Editing a minibinder against 6,7-dimethyl-8-ribityllumazine synthase

The target was 6,7-dimethyl-8-ribityllumazine synthase from Gammaproteobacteria.

Target sequence: MYSVTVGLVKATWHAEAVDAFAISCGSALKSANRQLQVNTYSVPGVVEIPLFTKKLIQSQTVDIVVVAGLIADHGVYRHDFVASTVMDATMKVQMETGVPIIYGILTPQEFMSEGRAEFFKEHFIKKGQEAARSVLTTLDNERLLAGLLKQTG

Starting binder: GFAELVRAFEENRDDYDALAEILQRLIDLFIQGSNDPDGELAELNQIVFTIYLVKVRMDELAAEAARQ

Structure prediction before any mutation:
Amino acid sequence: MYSVTVGLVKATWHAEAVDAFAISCGSALKSANRQLQVNTYSVPGVVEIPLFTKKLIQSQTVDIVVVAGLIADHGVYRHDFVASTVMDATMKVQMETGVPIIYGILTPQEFMSEGRAEFFKEHFIKKGQEAARSVLTTLDNERLLAGLLKQTG
Amino acid sequence: GFAELVRAFEENRDDYDALAEILQRLIDLFIQGSNDPDGELAELNQIVFTIYLVKVRMDELAAEAARQ
Repeated sequence: MYSVTVGLVKATWHAEAVDAFAISCGSALKSANRQLQVNTYSVPGVVEIPLFTKKLIQSQTVDIVVVAGLIADHGVYRHDFVASTVMDATMKVQMETGVPIIYGILTPQEFMSEGRAEFFKEHFIKKGQEAARSVLTTLDNERLLAGLLKQTG
Repeated sequence: GFAELVRAFEENRDDYDALAEILQRLIDLFIQGSNDPDGELAELNQIVFTIYLVKVRMDELAAEAARQ
């Protein structure tokens, strides 16, 4: 059985929520398949994720990437504009490199409001578990596609 | 919802202004899903990929207009 390496790239802004996602995702992956390697990388903020992910993929050390982060609704730019830009840049990396990227950069409204950060911690734990399931499904599909390409190639 | 926006994208793929409206609605839908504890991450990822596809199409239309 091959050892598959998951690259988990996380932003350090709002670390408590983002870490809840990353820890939950990594734990769920290891529980599902102990032979998965999960390598975690930290970047300062979500805007650094697309370029770091591109370079990580180019290093040929990961088979799939999960990106994790949080875009708050009180930043310098409008949060929806930042979110759209990071989404676009991240998907361009996926399409250019052919390496799947599971997108876990959330943009909750009112995150900075009193009490909302703790409310969202449980939410991010759940999303981390879902990201792990998405990784596993994506890896199964990659194996299916590899078989199909050998048949036609 | 999301299915309606996907259909709108298919029906308006040559209308830059309509695509810009669809793009904004997809972003709003992603933000709504980011706040929904019962929303599934897989569905959010489908929205993100659709946003990418709309932006690619808008870029193609803009490039075609610049050549004219």

All structures and binding changes described here were predicted by computer, not measured in the lab.

The first trial was E40R, and the variant was predicted to bind far less favorably than the starting design. The binder's E40, in the loop between helices 2 and 3, had only grazed the target's E130. Arginine might seem a natural partner for that glutamate, but the variant could not be placed reliably on the target. So faint a contact did not explain the loss.

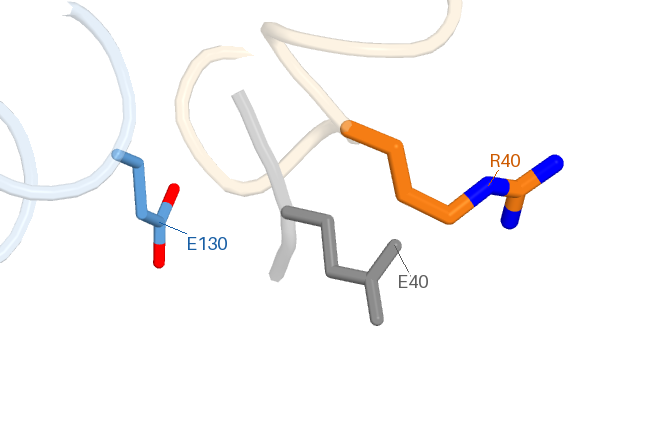
E40R near the target's E130, with the old side chain gray, the new one orange and target residues blue. The close-ups each come from a single predicted structure, whose polar contacts are dashed; the text goes by what most predictions agree on, which may be fewer bonds.

If tested, N35H should come out far behind the starting design. In helix 2, N35 had rested against the target's P108 and Q109 and hydrogen-bonded to the Q109 backbone. With histidine, no dependable binding arrangement emerged. The larger ring may have been unable to reproduce the amide's close fit.

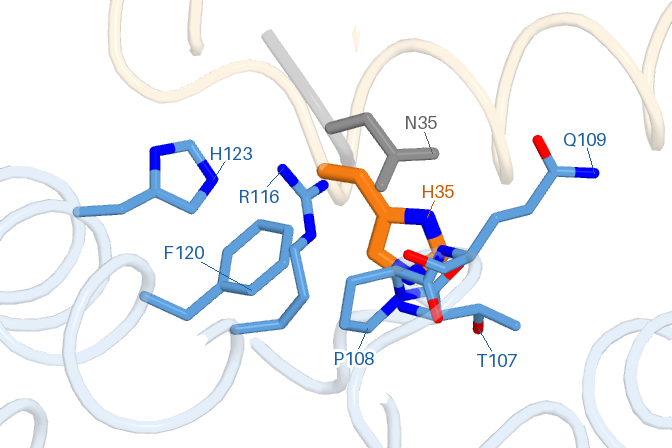
N35H with the target's P108, Q109 and neighboring residues.

L41E modified helix 3, and predicted affinity fell sharply. The leucine had lain against the target's K127, E130 and A131, with its backbone hydrogen-bonded to E130. The variant's position on the target was uncertain. Even charged residues offer nonpolar carbon chains to lean on, and leucine probably suited that surface better than a carboxylate did.

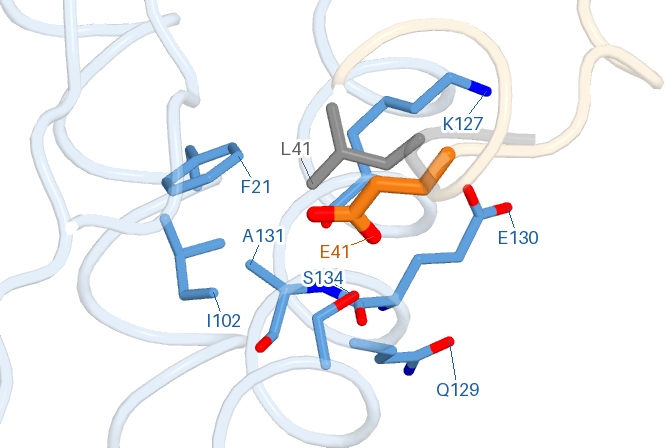
L41E among target residues including K127, E130 and A131.

In simulations, the I27H variant was predicted to bind much less favorably than the starting design. I27, in helix 2, had sat against the target's D80 and S84. Although both are polar, histidine gave no trustworthy complex, suggesting that the shape of isoleucine mattered more than matching polarity.

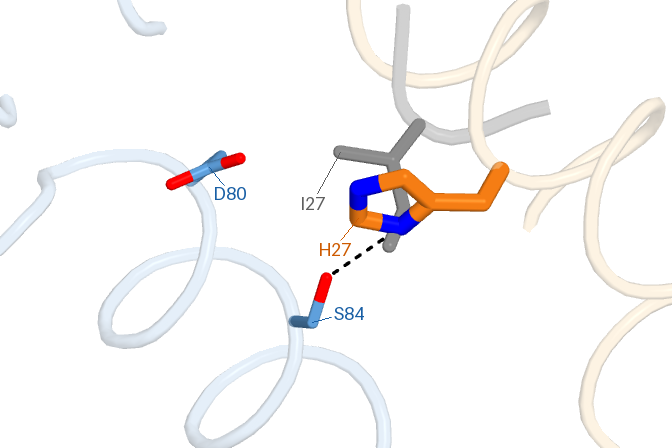
I27H beside the target's D80 and S84.

F30H should come out ahead of the starting design if tested. In helix 2, phenylalanine had touched the target's M87, Y103 and L106. Histidine kept only M87, while the binder's Q24 gained a hydrogen bond to the target's R78. The smaller, more polar ring may have let the helix settle differently, despite touching less. This variant became the current lead.

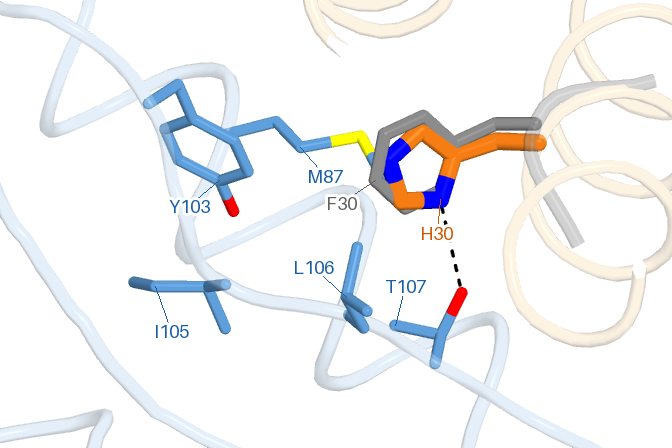
F30H with target residues including M87, Y103 and L106.

With E40I in the loop, predicted affinity dropped far below that of the current lead. The glutamate had again only brushed the target's E130, yet isoleucine left the binder without a clear placement. Positive and nonpolar replacements had now both fared badly, hinting that the acid did something this contact did not reveal.

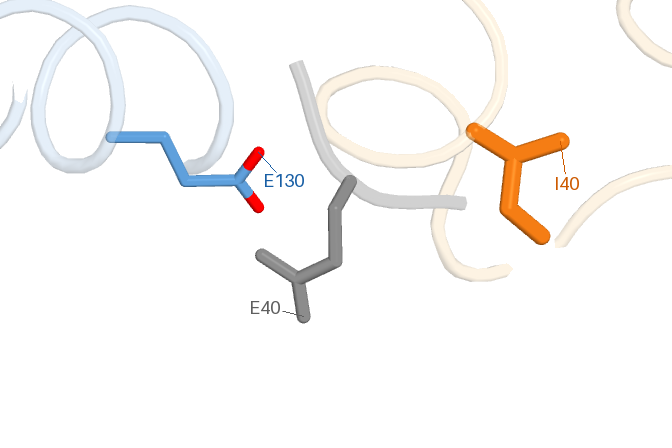
E40I near the target's E130.

The V48A variant was predicted to bind less favorably than the current lead. From helix 3, valine had reached the target's M87, M91 and Y103. Alanine lost M91, and the bond between the binder's Q24 and the target's R78 also disappeared. Removing two methyl groups probably left this hydrophobic patch underfilled.

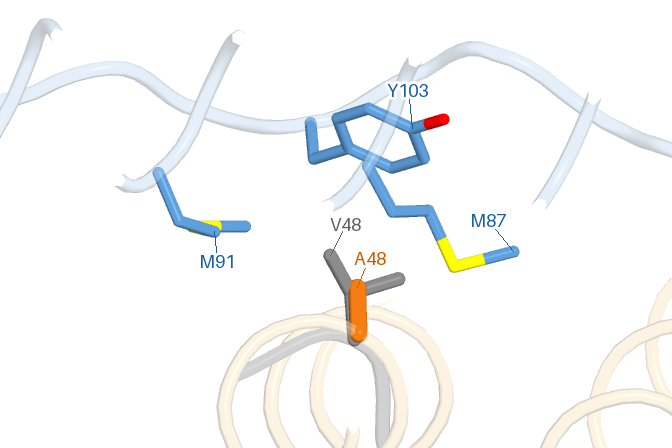
V48A against the target's M87, M91 and Y103.

Put to the test, D38F should trail the current lead by a wide margin. In the lead, this loop aspartate only just reached the target's K126, though the two had formed a salt bridge in the starting design. Phenylalanine yielded no reliable complex, perhaps because a bulky, uncharged ring suited neither the loop nor the nearby lysine.

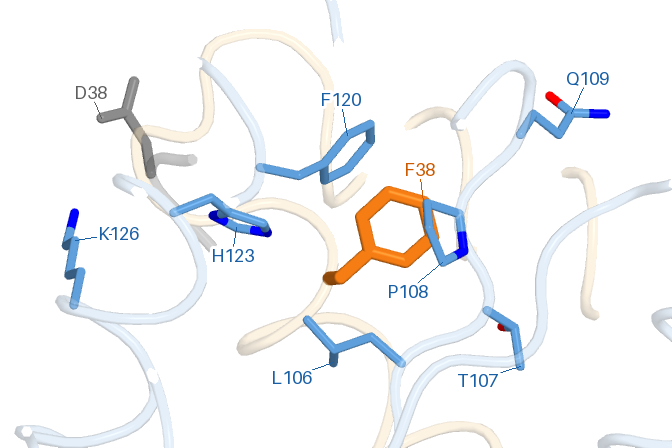
D38F with target residues including H123 and K126.

I51F altered helix 3, and computed affinity fell steeply. Isoleucine had rested on the target's M87, whereas the phenylalanine variant found no convincing way to sit. Both side chains are hydrophobic, so the size or shape of the ring was the likelier problem.

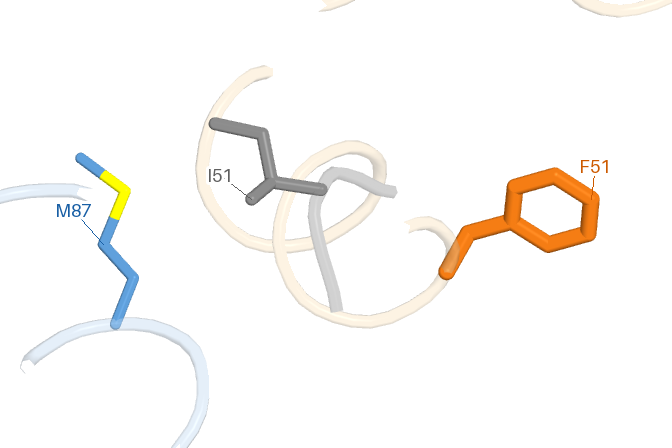
I51F beside the target's M87.

In simulations, the variant combining D36N and L41S was predicted to bind far less favorably than the current lead. In the loop, N36 skimmed the target's H123 and K127 just as aspartate had. S41 kept its backbone bond and added another hydrogen bond to the target's E130, but lost contact with K127 and A131. The binder's Q24 also lost the target's R78, and its I31 and D28 moved out of contact with the target's D80. The edits were not separated, but the result was consistent with position 41 needing nonpolar bulk more than another hydrogen bond.

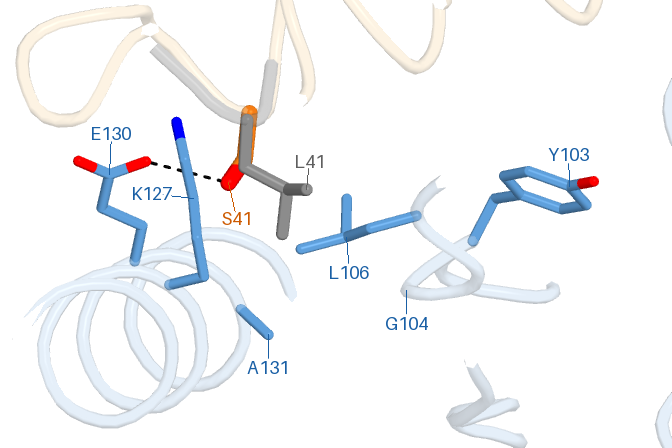
L41S with target residues including K127, E130 and A131.

S34K together with D36S should finish far behind the current lead if tested. In helix 2, S34 had nestled against the target's L106, T107 and P108, hydrogen-bonding to the T107 backbone and, through its own backbone, to H123. D36 had made only glancing contacts with the target's H123 and K127. The variant could not be positioned with confidence. A long lysine in serine's snug site was a plausible cause, though D36S could have contributed.

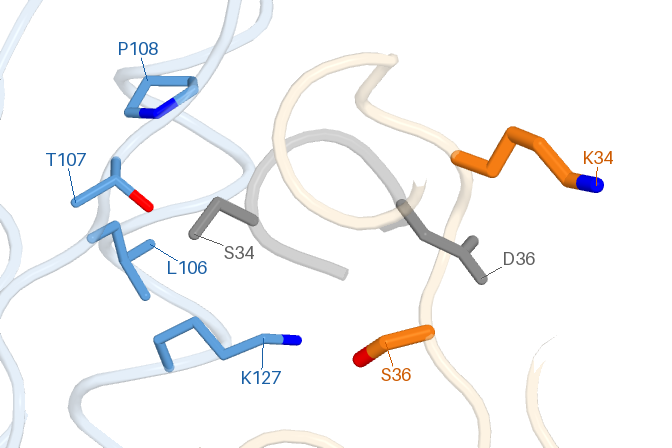
S34K and D36S with the target's L106, T107, P108 and K127.

Y52N changed helix 3, and predicted affinity declined greatly. Tyrosine had spread across the target's M91, K92 and M95, and with asparagine no credible complex formed. A short polar amide probably could not cover the methionines as a broad ring had.

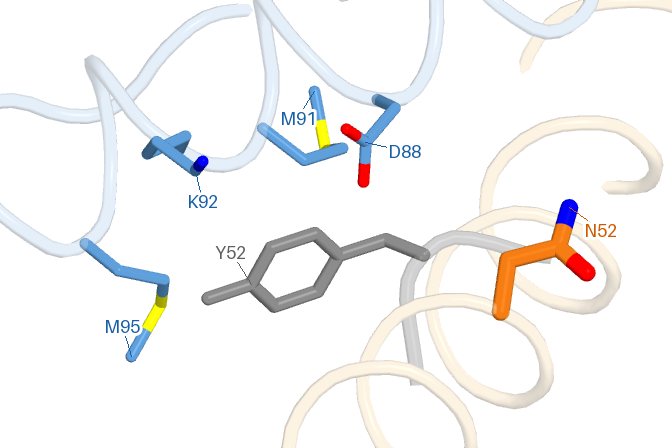
Y52N facing the target's D88, M91, K92 and M95.

The variant carrying L23R and R25A was predicted to bind more favorably than the current lead. Neither of these helix 2 positions had touched the target consistently. R23 now formed a salt bridge with the target's D88, while A25 still made no lasting contact. The binder's N35 gained a hydrogen bond to the target's T107 backbone, and its Q24 lost the one to R78. The new charge pair was an appealing explanation, but neither edit was tried alone. Both joined F30H in the current lead.

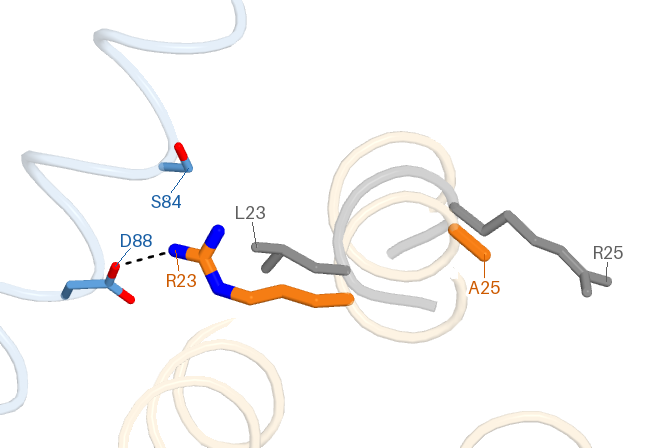
L23R and R25A with the target's S84 and D88.

If tested, S34L should fall far short of the current lead. Leucine still touched the target's L106 and T107 and kept the backbone bond to H123, but it had no hydroxyl to bond with the T107 backbone. The binder's N35 also lost a hydrogen bond to the target's R116. As with the earlier lysine, the result suggested a site suited to a small hydrogen-bonding side chain.

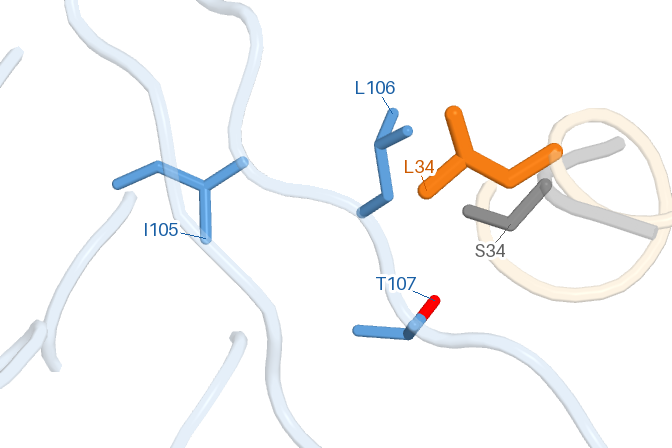
S34L against the target's I105, L106 and T107.

G39A added a methyl group to the loop, and predicted affinity rose. Alanine kept glycine's backbone hydrogen bond to the target's K127 and added no contact of its own. Nearby, the binder's S34 gained contact with the target's P108, and the backbone of its P37 bonded to K127. The binder's N35 gave up its bonds to the target's T107 and Q109 backbones and its contact with Q109. Alanine is less flexible than glycine and may have steadied a useful loop shape. The edit was carried into the current lead.

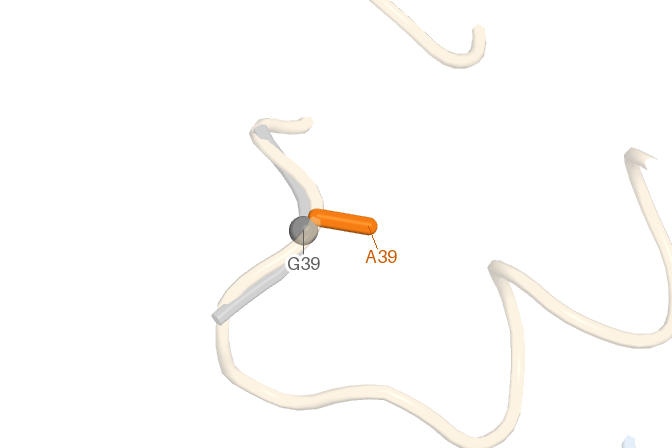
Close-up of G39A, with no target residue near enough to be drawn.

In simulations, the H30F variant was predicted to bind far less favorably than the current lead. Histidine had been touching the target's M87, and restoring the original phenylalanine left the binder's placement unresolved. This agreed with the earlier preference for histidine, although that contact alone did not explain the size of the drop.

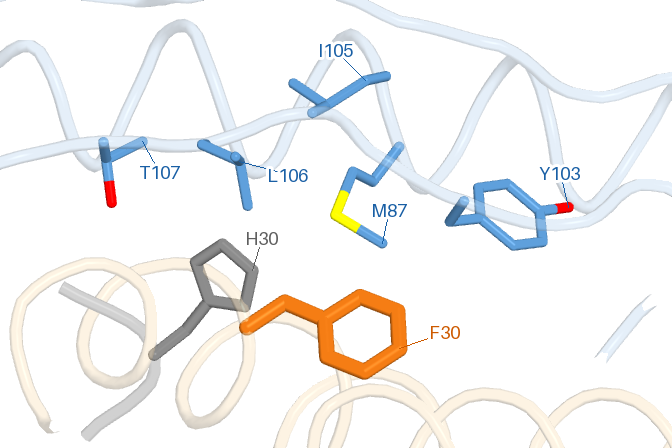
H30F with target residues including M87, Y103 and L106.

L41K should rank far below the current lead if tested. Leucine had lain against the target's E130 and A131, with its backbone bonded to E130. Lysine could in principle have paired with that glutamate, but no dependable complex appeared. Acidic, small polar and basic replacements had all accompanied large losses, pointing to a need for leucine's nonpolar shape.

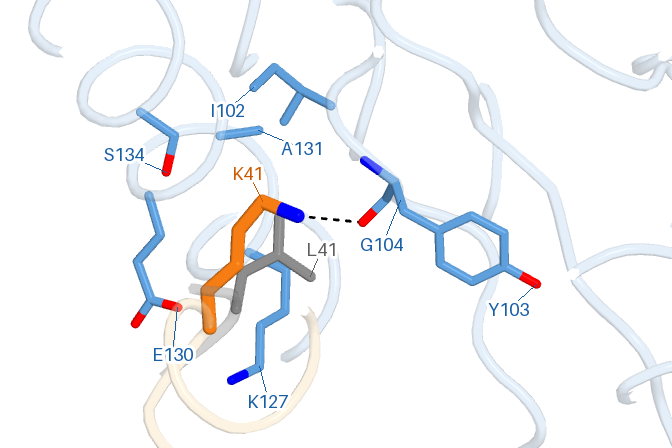
L41K among target residues including K127, E130 and A131.

The binder was next modified through D36S and F49W, and its predicted affinity fell. S36 stayed at the fringe of the target's H123 and K127, and in helix 3 tryptophan touched the target's M91 and M95, as phenylalanine had. The binder's N35 regained its bonds to the target's T107 and Q109 backbones. However, the binder's S34 lost the target's P108, and its P37 lost both contact with F119 and the bond to K127. The larger ring reached nothing new, but the decline could not be assigned to either edit.

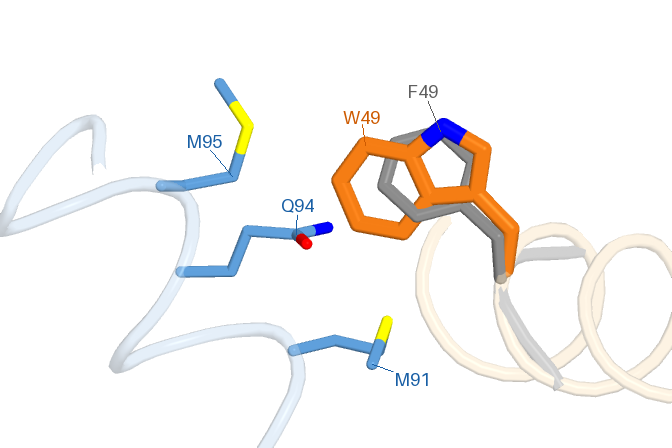
F49W with the target's M91, Q94 and M95.

The variant with D36S and Y52F was predicted to bind less favorably than the current lead. S36 again only brushed the target's H123 and K127. F52 kept tyrosine's contacts with the target's D88, M91 and K92 and added M95. The binder's S34, N35 and P37 shifted just as in the preceding trial. That repetition suggested the shared D36S was rearranging the loop, although it was never tried alone, and the effect of losing tyrosine's hydroxyl remained unknown.

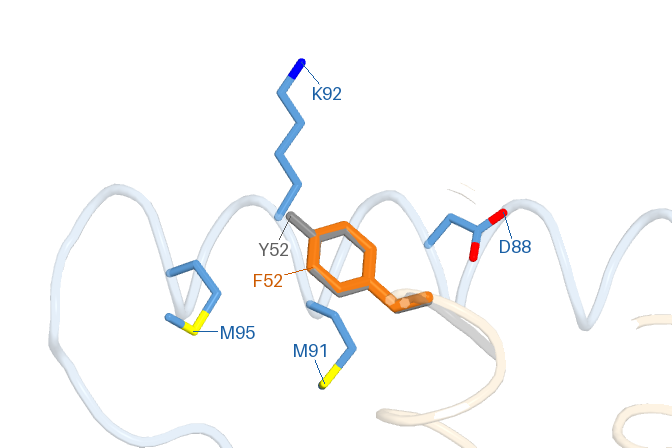
Y52F against the target's D88, M91, K92 and M95.

The best design overall carried L23R, R25A, F30H and G39A. It was predicted to bind far better than the starting design, with a confidently modelled interface.

Final binder: GFAELVRAFEENRDDYDALAEIRQALIDLHIQGSNDPDAELAELNQIVFTIYLVKVRMDELAAEAARQ

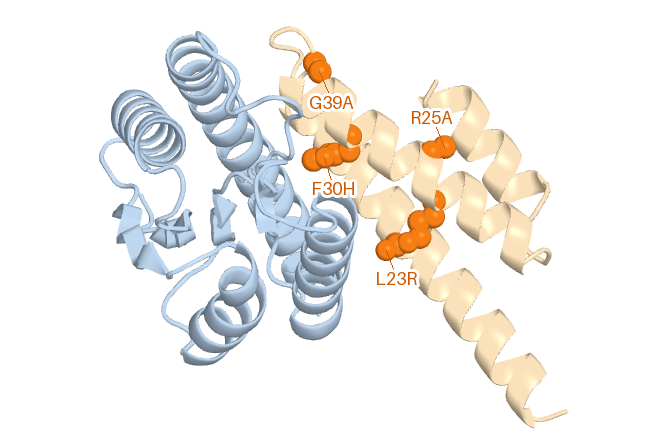
The final complex, with the target pale blue, the binder pale orange and side chains that differ from the start as orange spheres.

For this target, the predictions favor a binder that covers its M87, M91, M95 and Y103 with well-fitted nonpolar and aromatic side chains: V48, F49, I51 and Y52, alongside N45 bonding to the Y103 backbone. They also favor the binder's L41 against the target's E130 and A131, its I27 and I31 near the target's D80, and histidine over phenylalanine at binder position 30. The target's stretch from L106 to P108 appears to want small polar partners, the binder's S34 and N35.

Around that core, the predictions favor the binder's R23 opposite the target's D88, accompanied by A25, and a loop with A39 and its acids intact. In the final model, the binder's D38 paired with the target's K126 and its E40 with R133, which may explain why replacing them was costly. The changes to avoid are added bulk at binder positions 34, 35 and 51, markedly smaller side chains at 48 and 52, polar replacements at 27 and 41, and removal of the loop's negative charges, even where their contacts look slight.